Nanobody substitutions against a bacterial cytoplasmic protein

The target, a bacterial cytoplasmic protein: MDEFPFDPQLLKELVTTPMPYGKYAGHVIADIPEHYLMWMAREGMPKGKLGQLLGLMYEIRLNGLEPLLKPLR

The starting nanobody, numbered sequentially along its chain: EVQLVESGGGLVQPGRSLTLSCAASGFKLGLYVAGWYRQAPGKQRELVAAIFLSMTNYADSVKGRFTISRDNAKNSIYLQMNSLRPEDTALYYCAKTKDALQLTLSVSGVGYWGQGTQVTVSS

Predicted complex (target, then binder):
Amino acid sequence: MDEFPFDPQLLKELVTTPMPYGKYAGHVIADIPEHYLMWMAREGMPKGKLGQLLGLMYEIRLNGLEPLLKPLR
Amino acid sequence: EVQLVESGGGLVQPGRSLTLSCAASGFKLGLYVAGWYRQAPGKQRELVAAIFLSMTNYADSVKGRFTISRDNAKNSIYLQMNSLRPEDTALYYCAKTKDALQLTLSVSGVGYWGQGTQVTVSS
Repeated sequence: MDEFPFDPQLLKELVTTPMPYGKYAGHVIADIPEHYLMWMAREGMPKGKLGQLLGLMYEIRLNGLEPLLKPLR
Repeated sequence: EVQLVESGGGLVQPGRSLTLSCAASGFKLGLYVAGWYRQAPGKQRELVAAIFLSMTNYADSVKGRFTISRDNAKNSIYLQMNSLRPEDTALYYCAKTKDALQLTLSVSGVGYWGQGTQVTVSS
């Protein structure tokens, strides 16, 4: 066995999944601004899949990696 | 300077456990796919386990016995190896993908290799 693919669906979900509540309800997670993601991280991310997606998007923004999502839009 | 440093290898009896560590420096490991390869004498290097965020993959031969994990604060990944068998004897390497958000770890896609840490399982 010479490779382990991770499903790109996780990254696709950042650009397709709408925020279900709050100030950015209805916006896709990848469009939530860094300051709001930072505030959520300080208050505690939601449990489950939503929290995983928000945490990933926060890490992407902190590291300036948003352009890597462009081909998935 | 980018570095990956493995540790925790050793000689153990069959059925025992070891934990391997891989410390990364010069970059944030958590945005890359990272994992463990191993190479036994006379064999090809094989992928053992990989991690990306909370997602993990394992080779069939180690599934249920080995657990990969990550500690972002220490910029490190770990391989907990339980129920070790003689066939697990190998040089174990830490590896990461070349680019952040590259979602496949493969030998040709590795950006950096560690020096390796020897695990020997023998009675």

All structures and changes in binding described here are predictions, not measurements.

What happens with L31→Y + S106→Y, when binder L31 in CDR1 rests against target N63 and binder S106 in CDR3 against target E3? Predicted binding is unchanged, and the starting sequence remains the working design. Y31 meets target L65, Y106 only grazes E3, and binder S54 gains a hydrogen bond to target E59. These gains and losses may offset each other.

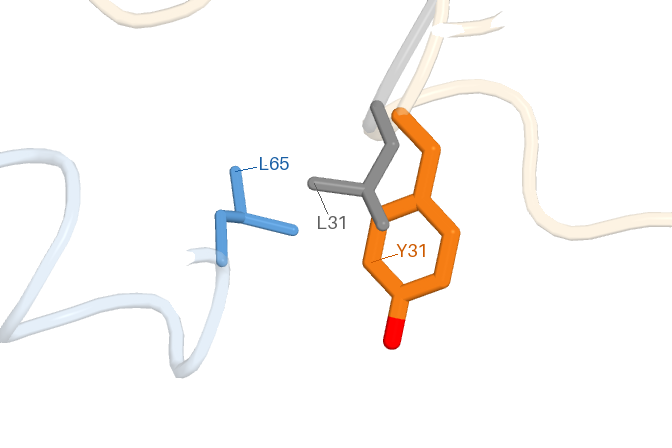
L31→Y near target L65, with the old binder laid onto the new pose, the old side chain gray, the new one orange and the target blue. Only one of the repeated predictions is pictured each time, with dashes for its possible hydrogen bonds; the text follows the consensus of the predictions, so the two can differ.

Binder L105 in CDR3 shares a backbone hydrogen bond with target F4. What does L105→V do? The substitution is computed to be neutral and is not kept. Valine makes the same bond, which uses only main-chain atoms, so a smaller hydrophobic side chain apparently serves as well.

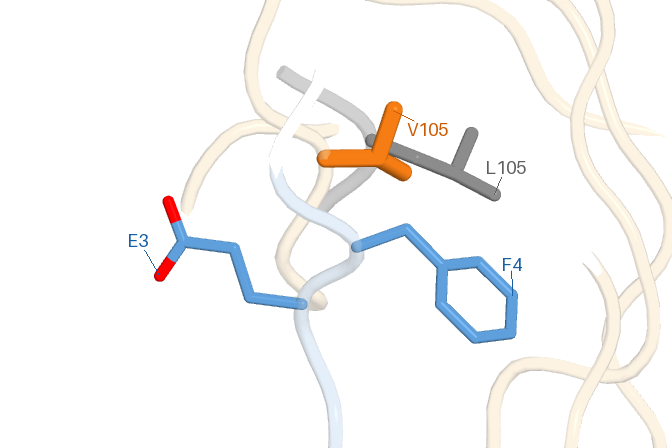
L105→V beside target E3 and F4.

In CDR3, binder L101 touches target L68, while binder T104 touches target E3 and P5. How does L101→I + T104→Y fare? No change in affinity is expected, and the pair is set aside. I101 just brushes target P71, and Y104 keeps P5 but not E3. Elsewhere, binder L31 trades target N63 for P67 and L68, part of a reshuffling that may compensate.

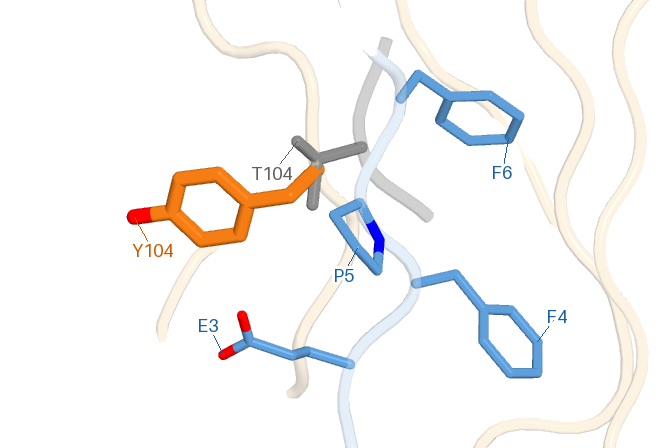
T104→Y with target E3, F4, P5 and F6.

What follows from M55→Q in CDR2, where the methionine lies against target F6 and L10? Predicted binding is greatly improved, and this becomes the working design. Q55 gives up L10, keeps F6 and hydrogen-bonds to the backbone of target D7. Its amide can donate a hydrogen bond, as methionine's side chain cannot, which probably anchors the loop. Binder F52 also gains target L11, and binder L31 moves from target N63 to P67 and L68.

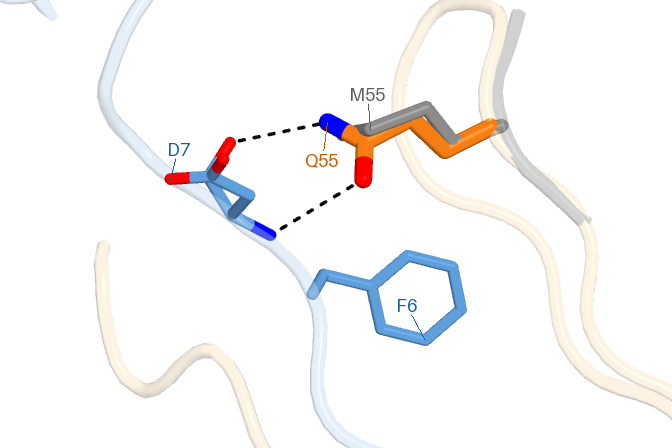
M55→Q with target F6 and D7, the old binder laid onto the new pose.

Binder I51 in CDR2 scarcely reaches target F6. What is the effect of I51→W? The step is computed to be unfavorable and is dropped. Tryptophan makes no more of F6, although binder S54 gains a hydrogen bond to target E59. The contacts do not explain the loss; the large ring may fit poorly within the nanobody itself.

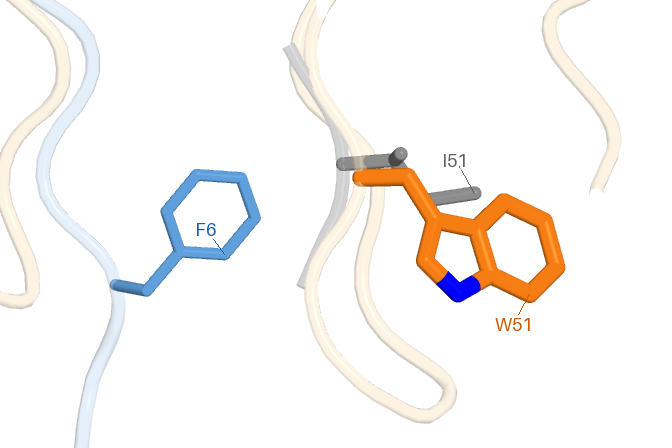
I51→W near target F6.

Binder L31 now sits on target L65, P67 and L68, and binder A100 in CDR3 grazes that same L68. What comes of L31→A + A100→Y? Predicted binding is reduced, so neither is carried forward. A31 makes only faint contact with L65 and L68, and Y100 hardly engages L68. Losing leucine's cover of this hydrophobic patch is a plausible cause, though the pair does not isolate it.

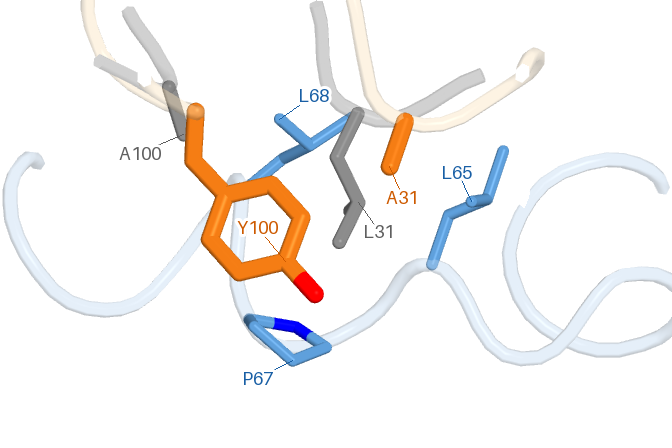
L31→A + A100→Y with target L65, P67 and L68.

What about L101→F + L103→R in CDR3? Binder L101 contacts target L68, P71 and L72, while binder L103 lies on target F6 and P8 and shares a backbone hydrogen bond with F6. The pair is expected to reduce affinity and is discarded. F101 retains only P71, and R103 only the backbone bond. Both positions lose nonpolar packing, so either could be responsible.

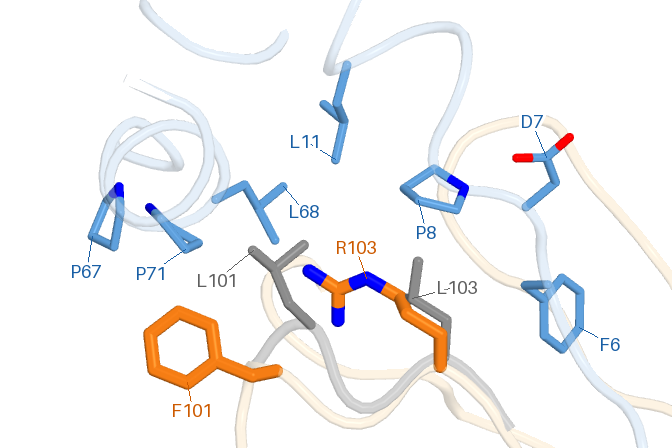
L101→F + L103→R among target F6, D7, P8, L11, P67, L68 and P71.

How does L31→I alone compare with the leucine that spans target L65, P67 and L68? It is computed to be unfavorable, and leucine stays. I31 reaches L65 and L68 but misses P67. Isoleucine is the same size but branches nearer the backbone, which suggests that this patch is sensitive to shape.

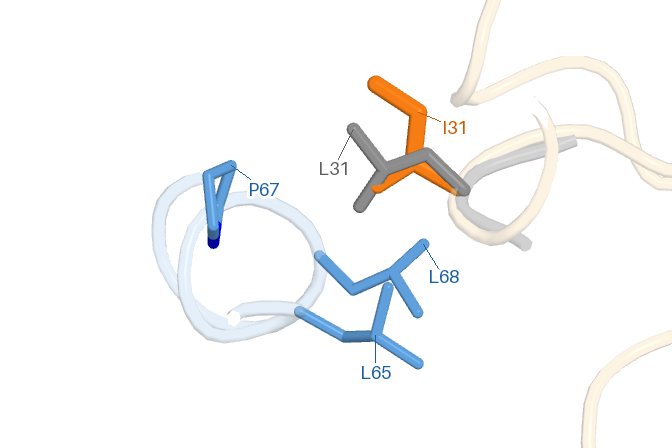
L31→I against target L65, P67 and L68.

What does L105→Q do to a binder position whose backbone pairs with target F4? Predicted binding is reduced, and the working design stands. The backbone hydrogen bond survives, so the contacts offer no explanation. Since valine is tolerated here, a polar amide may simply be less suitable near the target's aromatic ring.

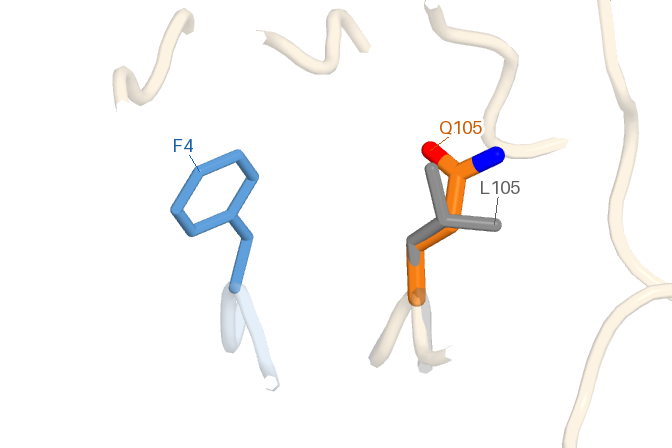
L105→Q beside target F4.

Binder T104 rests on target E3 and P5. Does T104→I make a difference? Predicted binding stays about the same, and threonine is retained. Isoleucine touches the same residues, suggesting that threonine's hydroxyl contributes little and that another branched side chain can stand in for it.

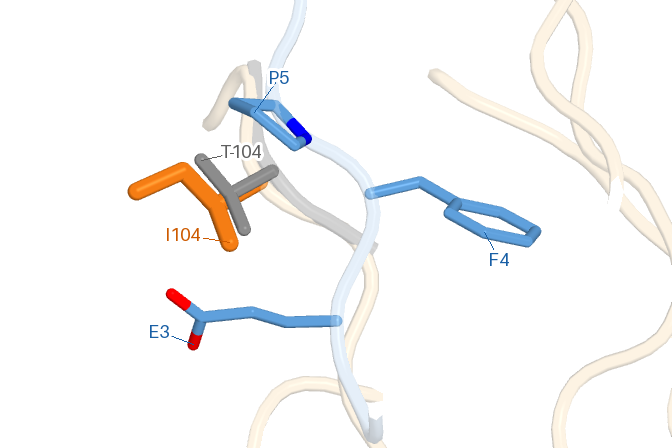
T104→I with target E3, F4 and P5.

What is the result of L105→F, given that the leucine's only steady contact is its backbone bond to target F4? The substitution is expected to enhance affinity and joins the working design. F105 preserves the bond and also packs against F4. Contact between aromatic residues probably supplies what leucine, valine and glutamine do not. Binder L47 in the framework gains target D2, while binder T104 loses target P5.

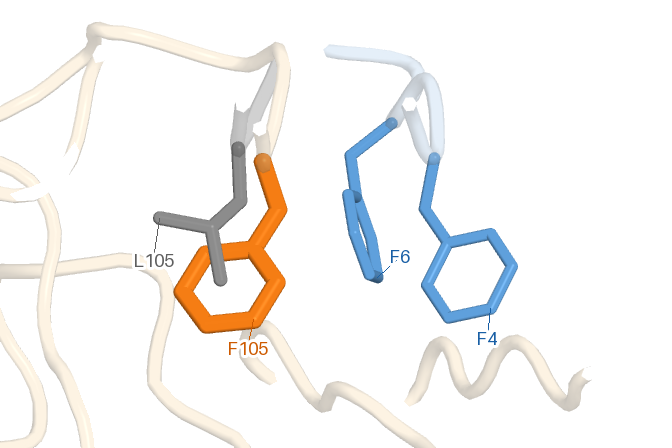
L105→F with target F4 and F6.

Binder A100 has no lasting contact with the target at this point. How does A100→I turn out? Predicted binding is improved, and the substitution is carried forward. I100 settles against target L68, which binder L101 gives up. A medium-sized aliphatic side chain seems to reach this helical surface better than alanine or the tyrosine in the earlier pair.

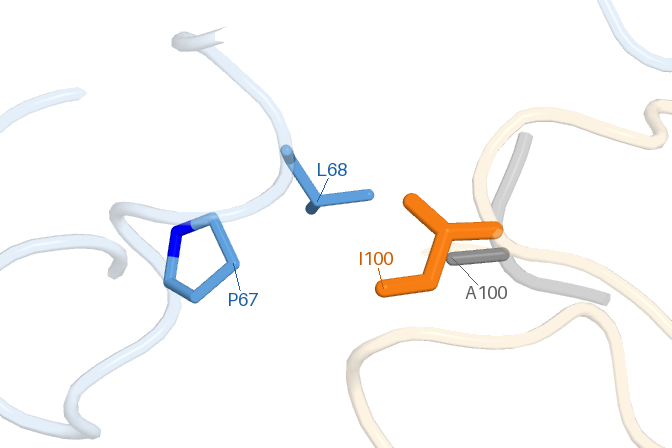
A100→I beside target P67 and L68.

What happens with S54→H + T104→V, when binder S54 in CDR2 has no steady partner and binder T104 touches target E3? The step is computed to be favorable, and both substitutions enter the working design. H54 lies against target E59 and hydrogen-bonds to it, while V104 keeps E3. Binder K28 gains target G64, and binder L53 loses target L56 and L68. Histidine's longer reach toward the carboxylate is a likely reason, but neither substitution is tested alone.

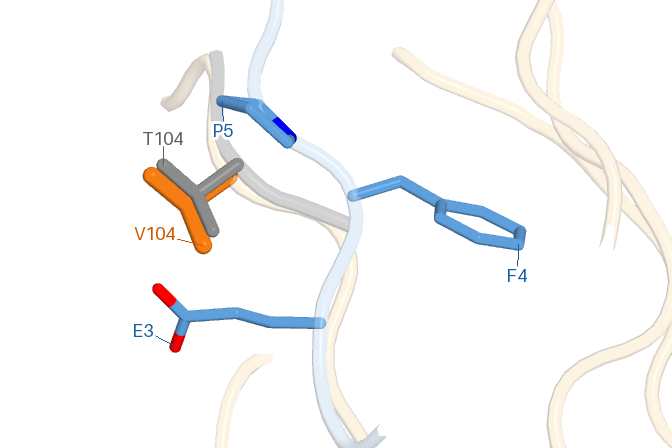
T104→V with target E3, F4 and P5.

Binder N57 in CDR2 contacts target F4 and F6 and hydrogen-bonds to the backbone of target P5; binder F105 has both packing and a backbone bond with F4. What does N57→L + F105→W do? Predicted binding is sharply reduced, and the pair is rejected. L57 keeps only F4, W105 keeps only the backbone bond, and binder L47 loses target E3. Leucine cannot replace the amide's hydrogen bond, and tryptophan may be too bulky, but their shares of the loss are unknown.

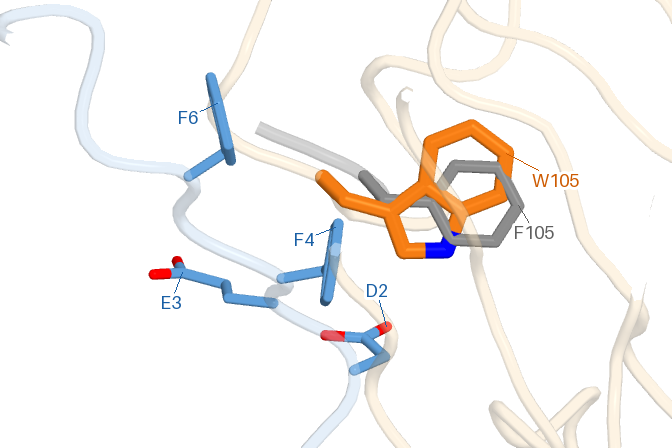
F105→W with target D2, E3, F4 and F6.

How does the design respond to A50→L in CDR2, where the alanine meets target F6? This is computed to be strongly unfavorable, so alanine remains. L50 touches target F4 instead, binder N57 loses its bond to target P5, and binder L47 loses target D2 and E3. The larger side chain probably crowds the target's N-terminal loop out of place.

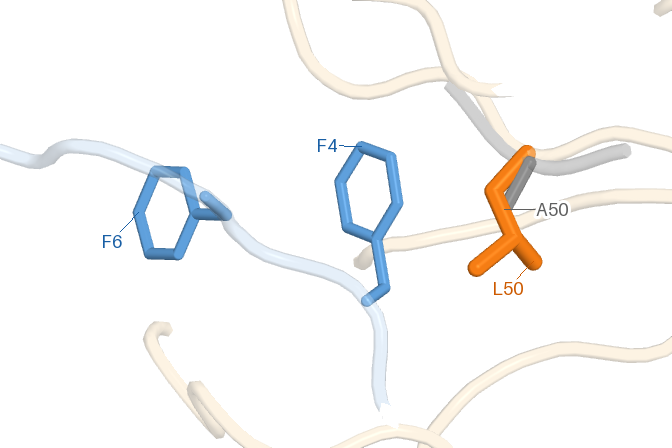
A50→L near target F4 and F6.

Binder S106 lies against target E3. What does S106→K bring? Affinity is expected to hold level, and serine stays. Lysine touches E3 but forms no salt bridge despite the opposite charges, perhaps because both flexible side chains remain well solvated.

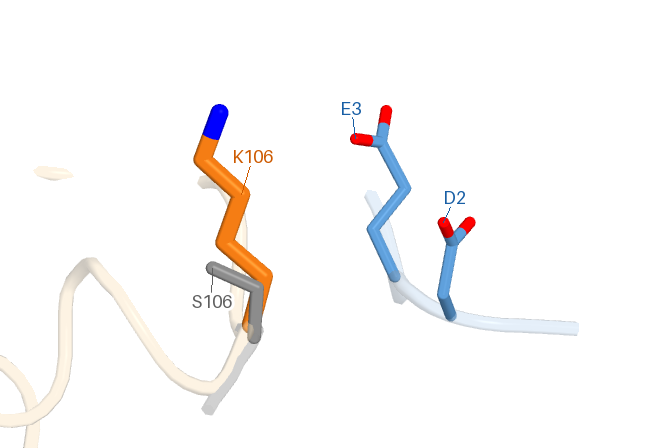
S106→K beside target D2 and E3.

What is the effect of L31→P on the CDR1 contact with target L65, P67 and L68? Predicted binding is greatly reduced, and the substitution is left out. P31 loses P67, and binder K28 loses target G64. Isoleucine also misses P67 at a smaller cost, so proline's constraint on the backbone may additionally distort the loop.

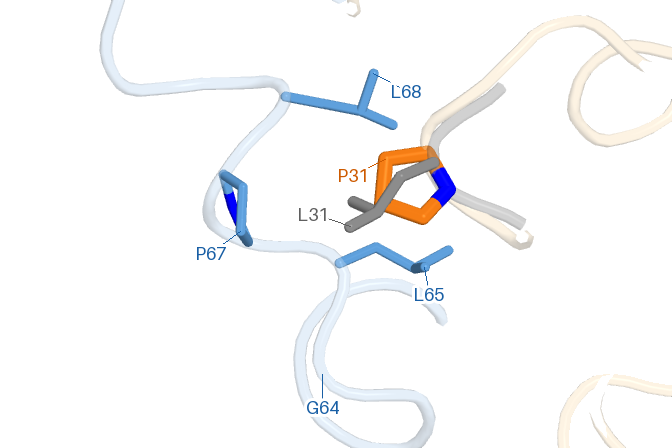
L31→P with target G64, L65, P67 and L68.

What comes of N57→W, replacing the asparagine that touches target F4 and F6 and bonds to the P5 backbone? It is expected to reduce affinity and is not adopted. The pose shifts, with W57 lying against target M1, F4 and P5 without the hydrogen bond. Binder V33 switches from target F6 to F4, and binder K28 bonds to the backbone of target G64. The new contacts apparently fail to make up for the asparagine's anchoring.

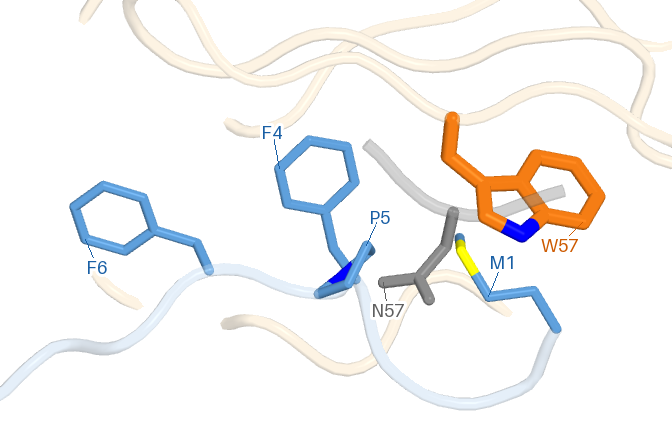
N57→W with target M1, F4, P5 and F6.

The best design overall carries S54→H + M55→Q + A100→I + T104→V + L105→F, and its predicted binding is greatly improved over the start: EVQLVESGGGLVQPGRSLTLSCAASGFKLGLYVAGWYRQAPGKQRELVAAIFLHQTNYADSVKGRFTISRDNAKNSIYLQMNSLRPEDTALYYCAKTKDILQLVFSVSGVGYWGQGTQVTVSS

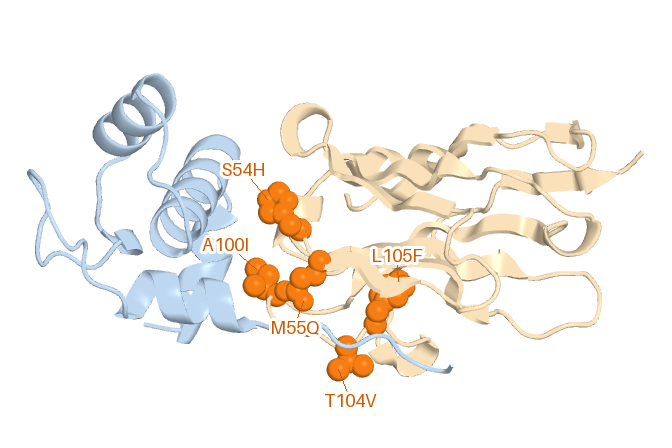
The whole final complex, target pale blue and binder pale orange, with side chains that differ from the start as orange spheres.

The predictions favor a binder that holds the target's N-terminal loop by both its backbone and its aromatic rings. Amide side chains at binder Q55 and N57 bond to the backbone of target D7 and P5, while the main chain of binder L103 and F105 pairs with target F6 and F4. Around those rings, the preferred binder residues are phenylalanine at 105 and a small alanine at 50, with V33, L47, F52 and L103 adding nonpolar contact.

On the target's helical surface, from L65 to L72, the predictions favor aliphatic binder residues of a particular shape: leucine at 31, isoleucine at 100 and probably leucine at 101. Binder H54 offers a polar partner to target E59, though its benefit is seen only together with V104. Binder positions 104 and 106 appear tolerant.

The predictions disfavor bulk at binder positions 50 and 51, proline or isoleucine at 31, glutamine at 105, and hydrophobic replacements at 57 that give up its hydrogen bond to the target's backbone.